Client: The target is UPF0235 protein DRI91_05080 from an Aquificota bacterium.

Target sequence: MVSWYREGNRGTIIKVKVIPRSSKPGVQGVEGEYLKVRLKSPPVEGKANRELVEVLAKVLGVSKGQVEIIRGVKGRVKEVMLSGVRPEELEDLA

Starting minibinder: QPPSFEQLARNARRYLKKSKEIPDDLRVALVAALYLSRRIARAEKEGGKPPSEEYKRRLAEAVEEARKALKKPDQEGLRELFRQIDRALAAQ

The predicted pose of the binder on its target:
Amino acid sequence: MVSWYREGNRGTIIKVKVIPRSSKPGVQGVEGEYLKVRLKSPPVEGKANRELVEVLAKVLGVSKGQVEIIRGVKGRVKEVMLSGVRPEELEDLA
Amino acid sequence: QPPSFEQLARNARRYLKKSKEIPDDLRVALVAALYLSRRIARAEKEGGKPPSEEYKRRLAEAVEEARKALKKPDQEGLRELFRQIDRALAAQ
């Protein structure tokens, strides 16, 4: 079974699938190997990425600086580093 | 006396685990309530200081959005959870 997160050197890395053009942005839940995150933004690279960081920071109660897209900047499937977030803190998202 | 933020987080978790039928917009709000209540509870334990106003404000916003997502009269348990969160925030 493929995990939707792994330990990184600065925190936890999560695999995210963005669902654009949603009327209700927020973390939807885990499906397969991805955390599904709904965004209001159209799939325009800069706007969607900024909103993704904001949604994750708000939901997880961390600063935006703790949320960094490290892979998949141009796609809907992304890897996101969550600095200072332990994997145990994510288990209830599944 | 309102429940602790730790208890409120546990209650939110129970609702998230209890039903696969939760509407998506209510699920989004419950996830936010769970994680923000946990952050408040941890802040209280670690420093012995009040949680930051930013976390309290974000939790109040999540509860407000959750109320908008409560569309059925048979969701009284969730309404009570959200009332308890409001009361816990007011007691701060």

Consultant: All structures and effects of swaps here are computed predictions, not measurements.

Client: What does E80R do in the binder's helix 4?

Consultant: E80 has no contacts to describe, since the starting design cannot be placed reliably. The candidate ranks far better and becomes the running best. R80 makes no consistent target contact, so contacts don't explain the gain.

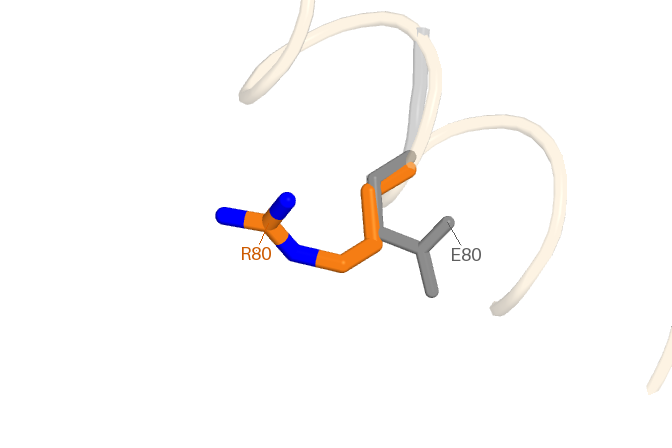
E80R, with the old binder overlaid on the new pose: old side chain gray, new orange, and no target residue (otherwise blue) within range. These views use one predicted model apiece and draw its polar contacts as dashes; a bond that most other predictions lack is treated as absent in the text.

Client: And D24S/A32G/R58L?

Consultant: In helix 2, D24 salt-bridges target R38 and A32 has no regular partner; R58, in helix 3, hydrogen-bonds to the backbone of target K58 and V59. This ranks worse. The binder shifts, S24 touches target Q28 and hydrogen-bonds to target R38, and L58 rests against target K58. The swaps' effects are entangled.

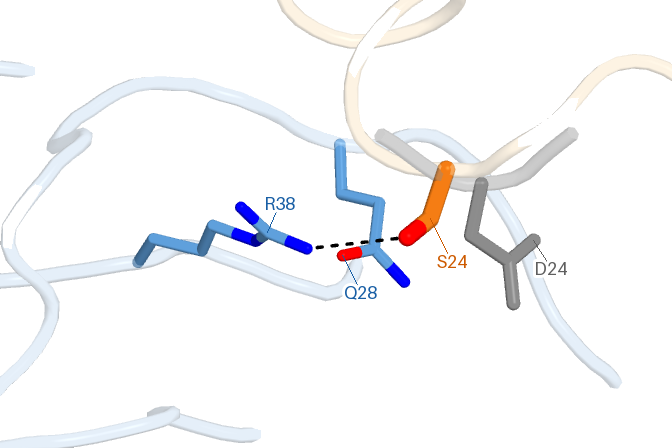
D24S beside target Q28 and R38, with poses overlaid.

Client: What about R58L alone, replacing that backbone-bonding arginine?

Consultant: It also ranks worse. Leucine touches target K58, but its side chain cannot donate hydrogen bonds, which probably explains the loss.

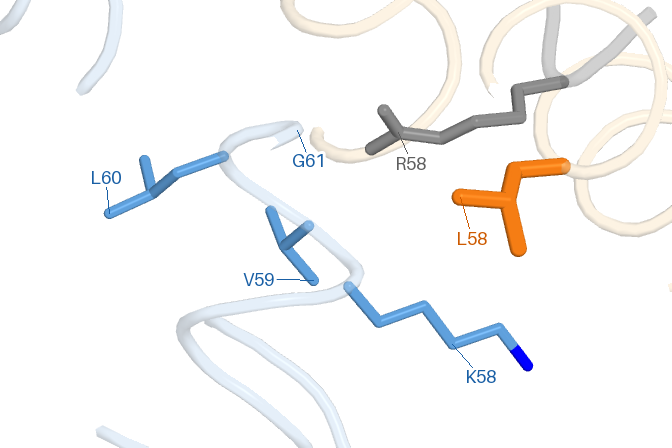
R58L beside target K58 through G61.

Client: How does D24S/V28I/Y35M fare?

Consultant: Along helix 2, D24 pairs with target R38, and V28 touches target K24 and G26. Y35 lies against target L60, D92 and L93, hydrogen-bonding to L60's backbone. The ranking is worse. In a shifted pose, S24 only grazes the target, I28 meets target G26, K58 and V59, and M35 meets target L60 and E89. Losing the aromatic ring may contribute.

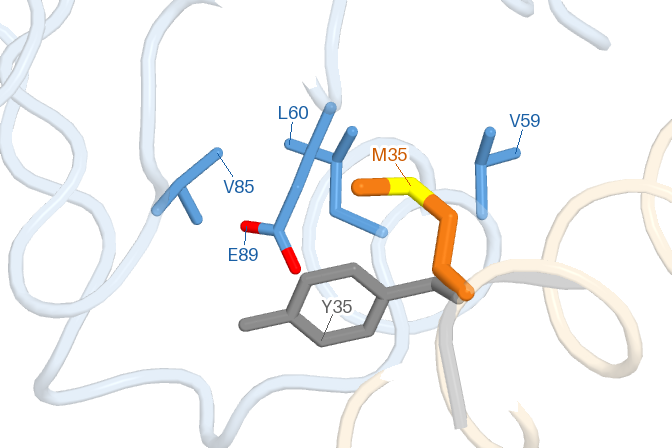
Y35M near target V59, L60, V85 and E89, with poses overlaid.

Client: And V28E, where valine touches target K24 and G26?

Consultant: That ranks far worse, with no reliable placement. Despite the nearby lysine, partly burying a carboxylate is probably costly.

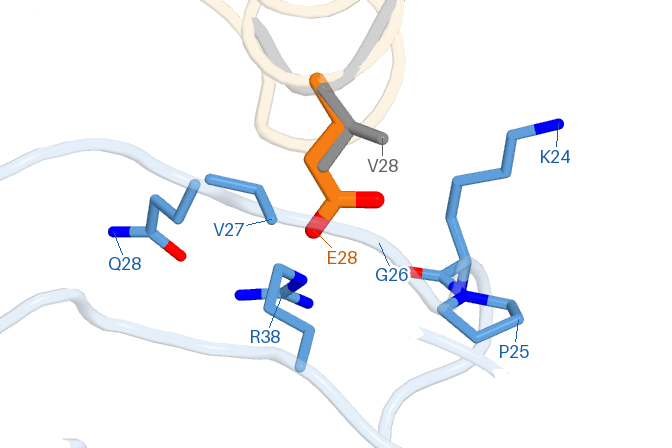
V28E overlaid on the earlier pose, near target K24, G26 and V27.

Client: What happens with Y35I/R42K?

Consultant: Y35 covers target L60, D92 and L93, while R42, further along helix 2, salt-bridges that same D92. This candidate ranks far worse and has no dependable pose. Isoleucine may cover the patch poorly, though the lysine could also matter.

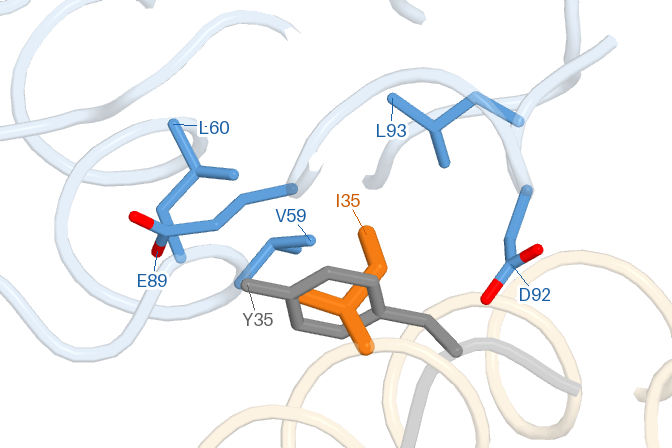
Y35I facing target L60, D92 and L93.

Client: And A32G alone, where alanine has no regular partner?

Consultant: It ranks about the same, so A32 stays. Glycine finds no partner either, suggesting the methyl group adds little in this pose.

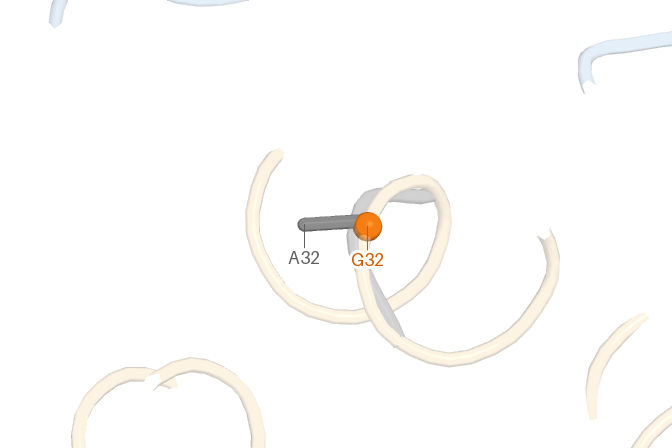
A32G, with no target residue close enough to show.

Client: What about D24N/E65R?

Consultant: Both acids form salt bridges: D24 with target R38, and E65, in helix 3, with target K24. The pair ranks far worse, leaving the placement uncertain. Neutralizing one acid and reversing the other's charge probably suits those basic partners poorly.

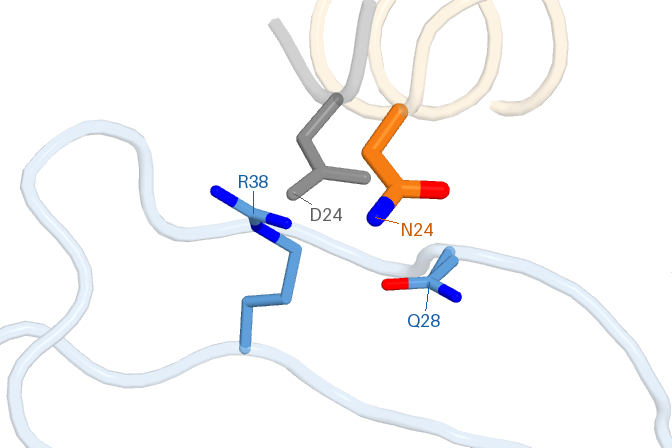
D24N beside target Q28 and R38.

Client: How about V28I/V31Q?

Consultant: V28 touches target K24 and G26; V31, a helical turn along, touches target V27. This ranks far better and joins E80R in the running best. The binder repositions, with I28 against target K58, and D24 trading target R38 for target K40. Q31 contacts target G26, V27 and V59 and hydrogen-bonds to V27's backbone. That bond to the strand may help, but neither swap is isolated.

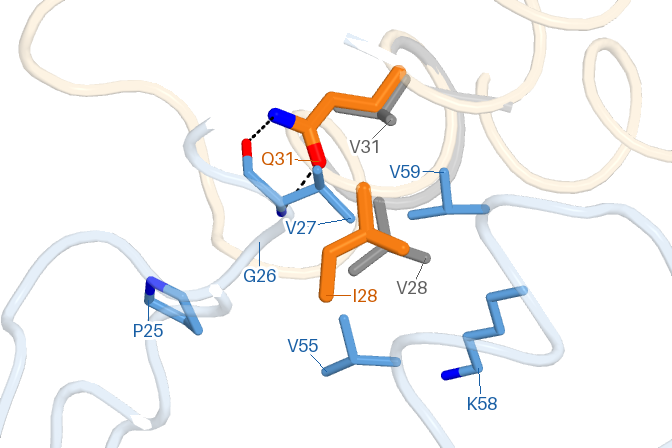
V28I/V31Q near target G26, V27, K58 and V59, with poses overlaid.

Client: And S19N, at a loop serine without lasting target contact?

Consultant: The ranking is essentially unchanged, and S19 stays. Asparagine doesn't engage the target either, probably because this position lies outside the interface.

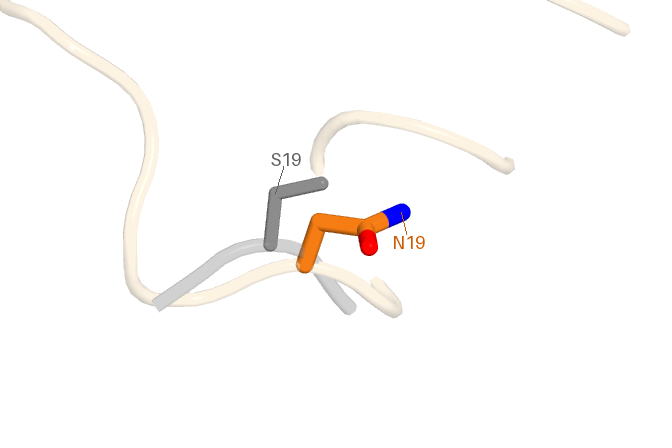
S19N, with no target residue in range.

Client: What does D24S/A62R do?

Consultant: D24 now touches target P25 and salt-bridges target K40; A62, in helix 3, has no stable contact. The candidate ranks worse. S24 keeps the proline contact without the bridge, and R62 meets target K58. Bringing two positive side chains together may hurt.

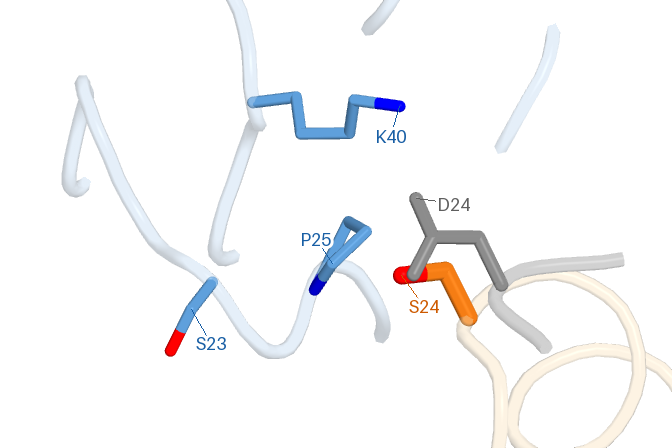
D24S near target S23, P25 and K40.

Client: And D24A alone, at that same salt-bridging aspartate?

Consultant: It ranks roughly level, and D24 stays. Alanine still touches target P25, so the bridge seems dispensable in this pose. That casts suspicion on A62R in the previous candidate.

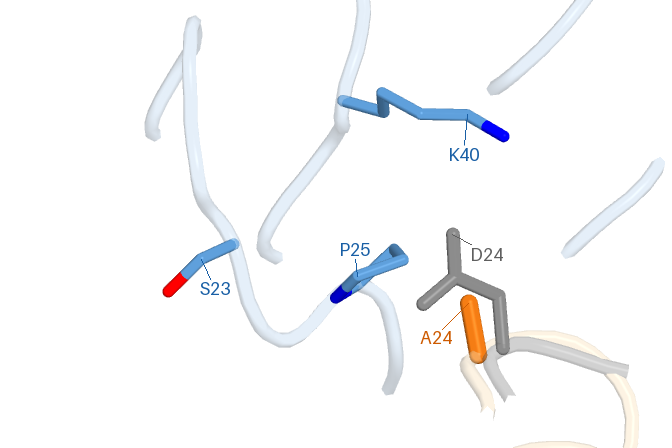
D24A near target S23, P25 and K40.

Client: What about L34F/R38Q/A62R?

Consultant: L34, in helix 2, and A62 lack regular partners, while binder R38 leans on target D92. This ranks far worse. F34 merely brushes that aspartate, Q38 still touches it, and binder R39 loses its salt bridge to it. R62 again meets target K58. Less positive charge near the acid and more near the lysine could both contribute.

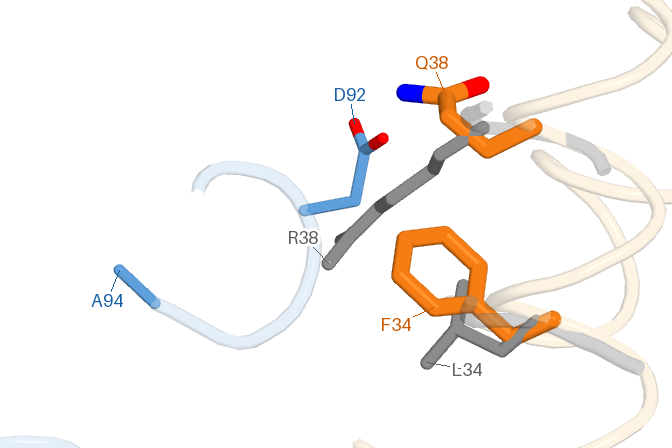
L34F/R38Q beside target D92 and A94.

Client: How does D24S/A32T/Y35F compare?

Consultant: D24 contacts target P25 and K40, and A32 now touches target V59. Y35 covers target L60, D92 and L93 and hydrogen-bonds to target E89's backbone. The candidate ranks better, so all three swaps enter the running best. As the pose shifts, S24 hydrogen-bonds to the target backbone at P25, and T32 at K58 and V59. F35 spans target V59, L60, E89, D92 and L93. Binder R13 gains a salt bridge with target D92, while Q31 loses its backbone bond. New hydrogen bonds and broader ring packing may share the credit.

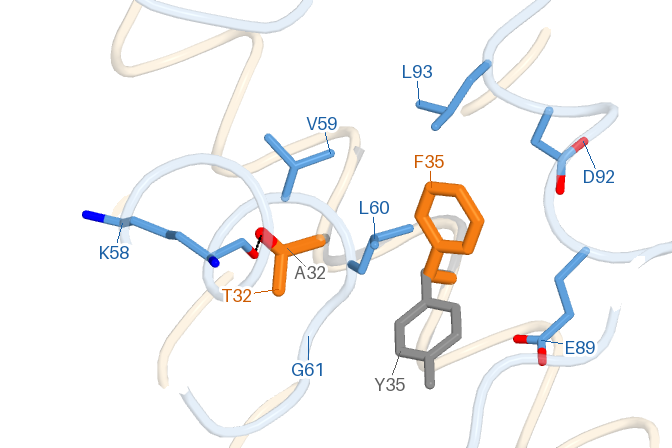
A32T/Y35F near target K58, V59, L60 and L93, with poses overlaid.

Client: And F35R, replacing the ring on that patch?

Consultant: It ranks far worse, and no trustworthy pose emerges. A charged group probably sits badly against the target's valine and leucines, even with acids nearby.

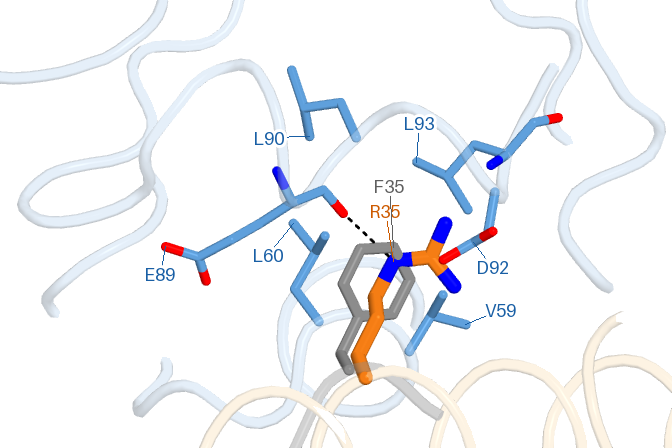
F35R facing target V59, L60, E89, D92 and L93.

Client: What about T32I, where threonine bonds to the backbone of target K58 and V59?

Consultant: The ranking is far worse. I32 touches target K58, but both hydrogen bonds disappear. The missing hydroxyl and extra bulk probably prevent a close fit.

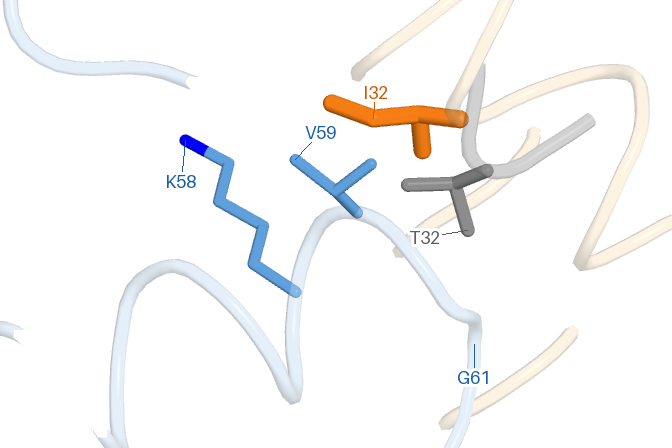
T32I beside target K58, V59 and G61.

Client: And F35G/R39E?

Consultant: F35 covers the hydrophobic patch; R39, a turn along, salt-bridges target E89 and hydrogen-bonds to target L60's backbone. This ranks far worse, without a credible placement. Glycine removes the ring and glutamate may repel target E89; either could be responsible.

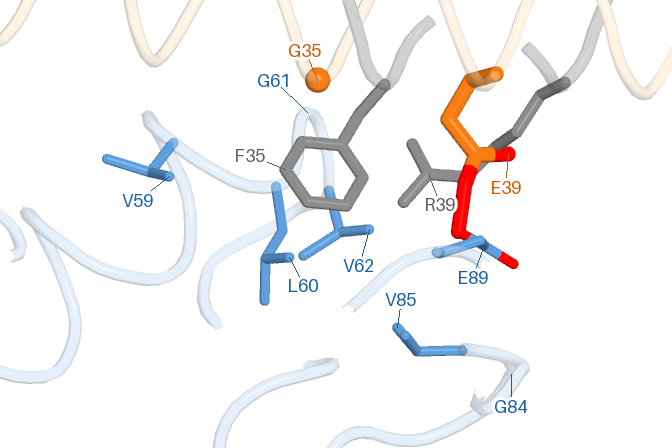
F35G/R39E near target V59, L60 and E89.

Client: Which design ranks best overall?

Consultant: The one carrying D24S/V28I/V31Q/A32T/Y35F/E80R. It ranks far better than the start, and its interface is confidently predicted.

Its sequence: QPPSFEQLARNARRYLKKSKEIPSDLRIALQTALFLSRRIARAEKEGGKPPSEEYKRRLAEAVEEARKALKKPDQEGLRRLFRQIDRALAAQ

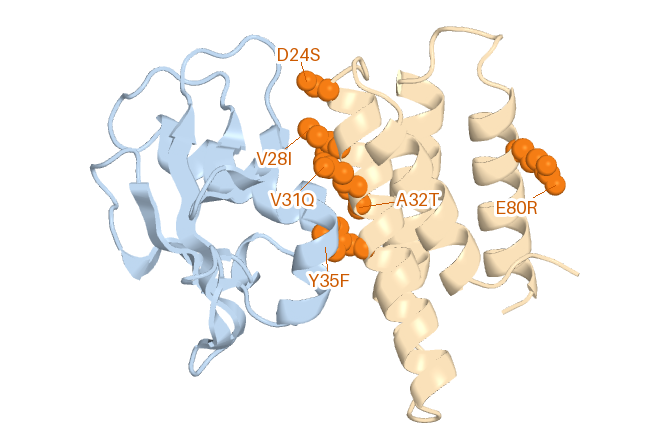
The final complex, with the target pale blue, the binder pale orange and changed side chains as orange spheres.

Client: What does this target want from a binder?

Consultant: The predictions favor an interface carried by helix 2, with an aromatic ring at 35 over target V59, L60 and L93. Nearby, they favor a hydrophobic residue at 28, glutamine at 31, and a small hydroxyl-bearing residue at 32 to reach the target backbone, though these arrive in combined swaps. Position 24 appears more tolerant.

Around that core, charges are mostly complementary: binder R13 and R38 pair with target D92, R39 with target E89, E46 with target R86, and E65 with target K58. Arginine is favored at binder 58, probably for backbone hydrogen bonding, and at 80 for unexplained reasons.

The predictions disfavor an acid at 28, arginine at 35, isoleucine at 32 and leucine at 58. Combined swaps also argue, less directly, against other nonaromatic residues at 35, arginine at 62, and charge reversals at 39 or 65.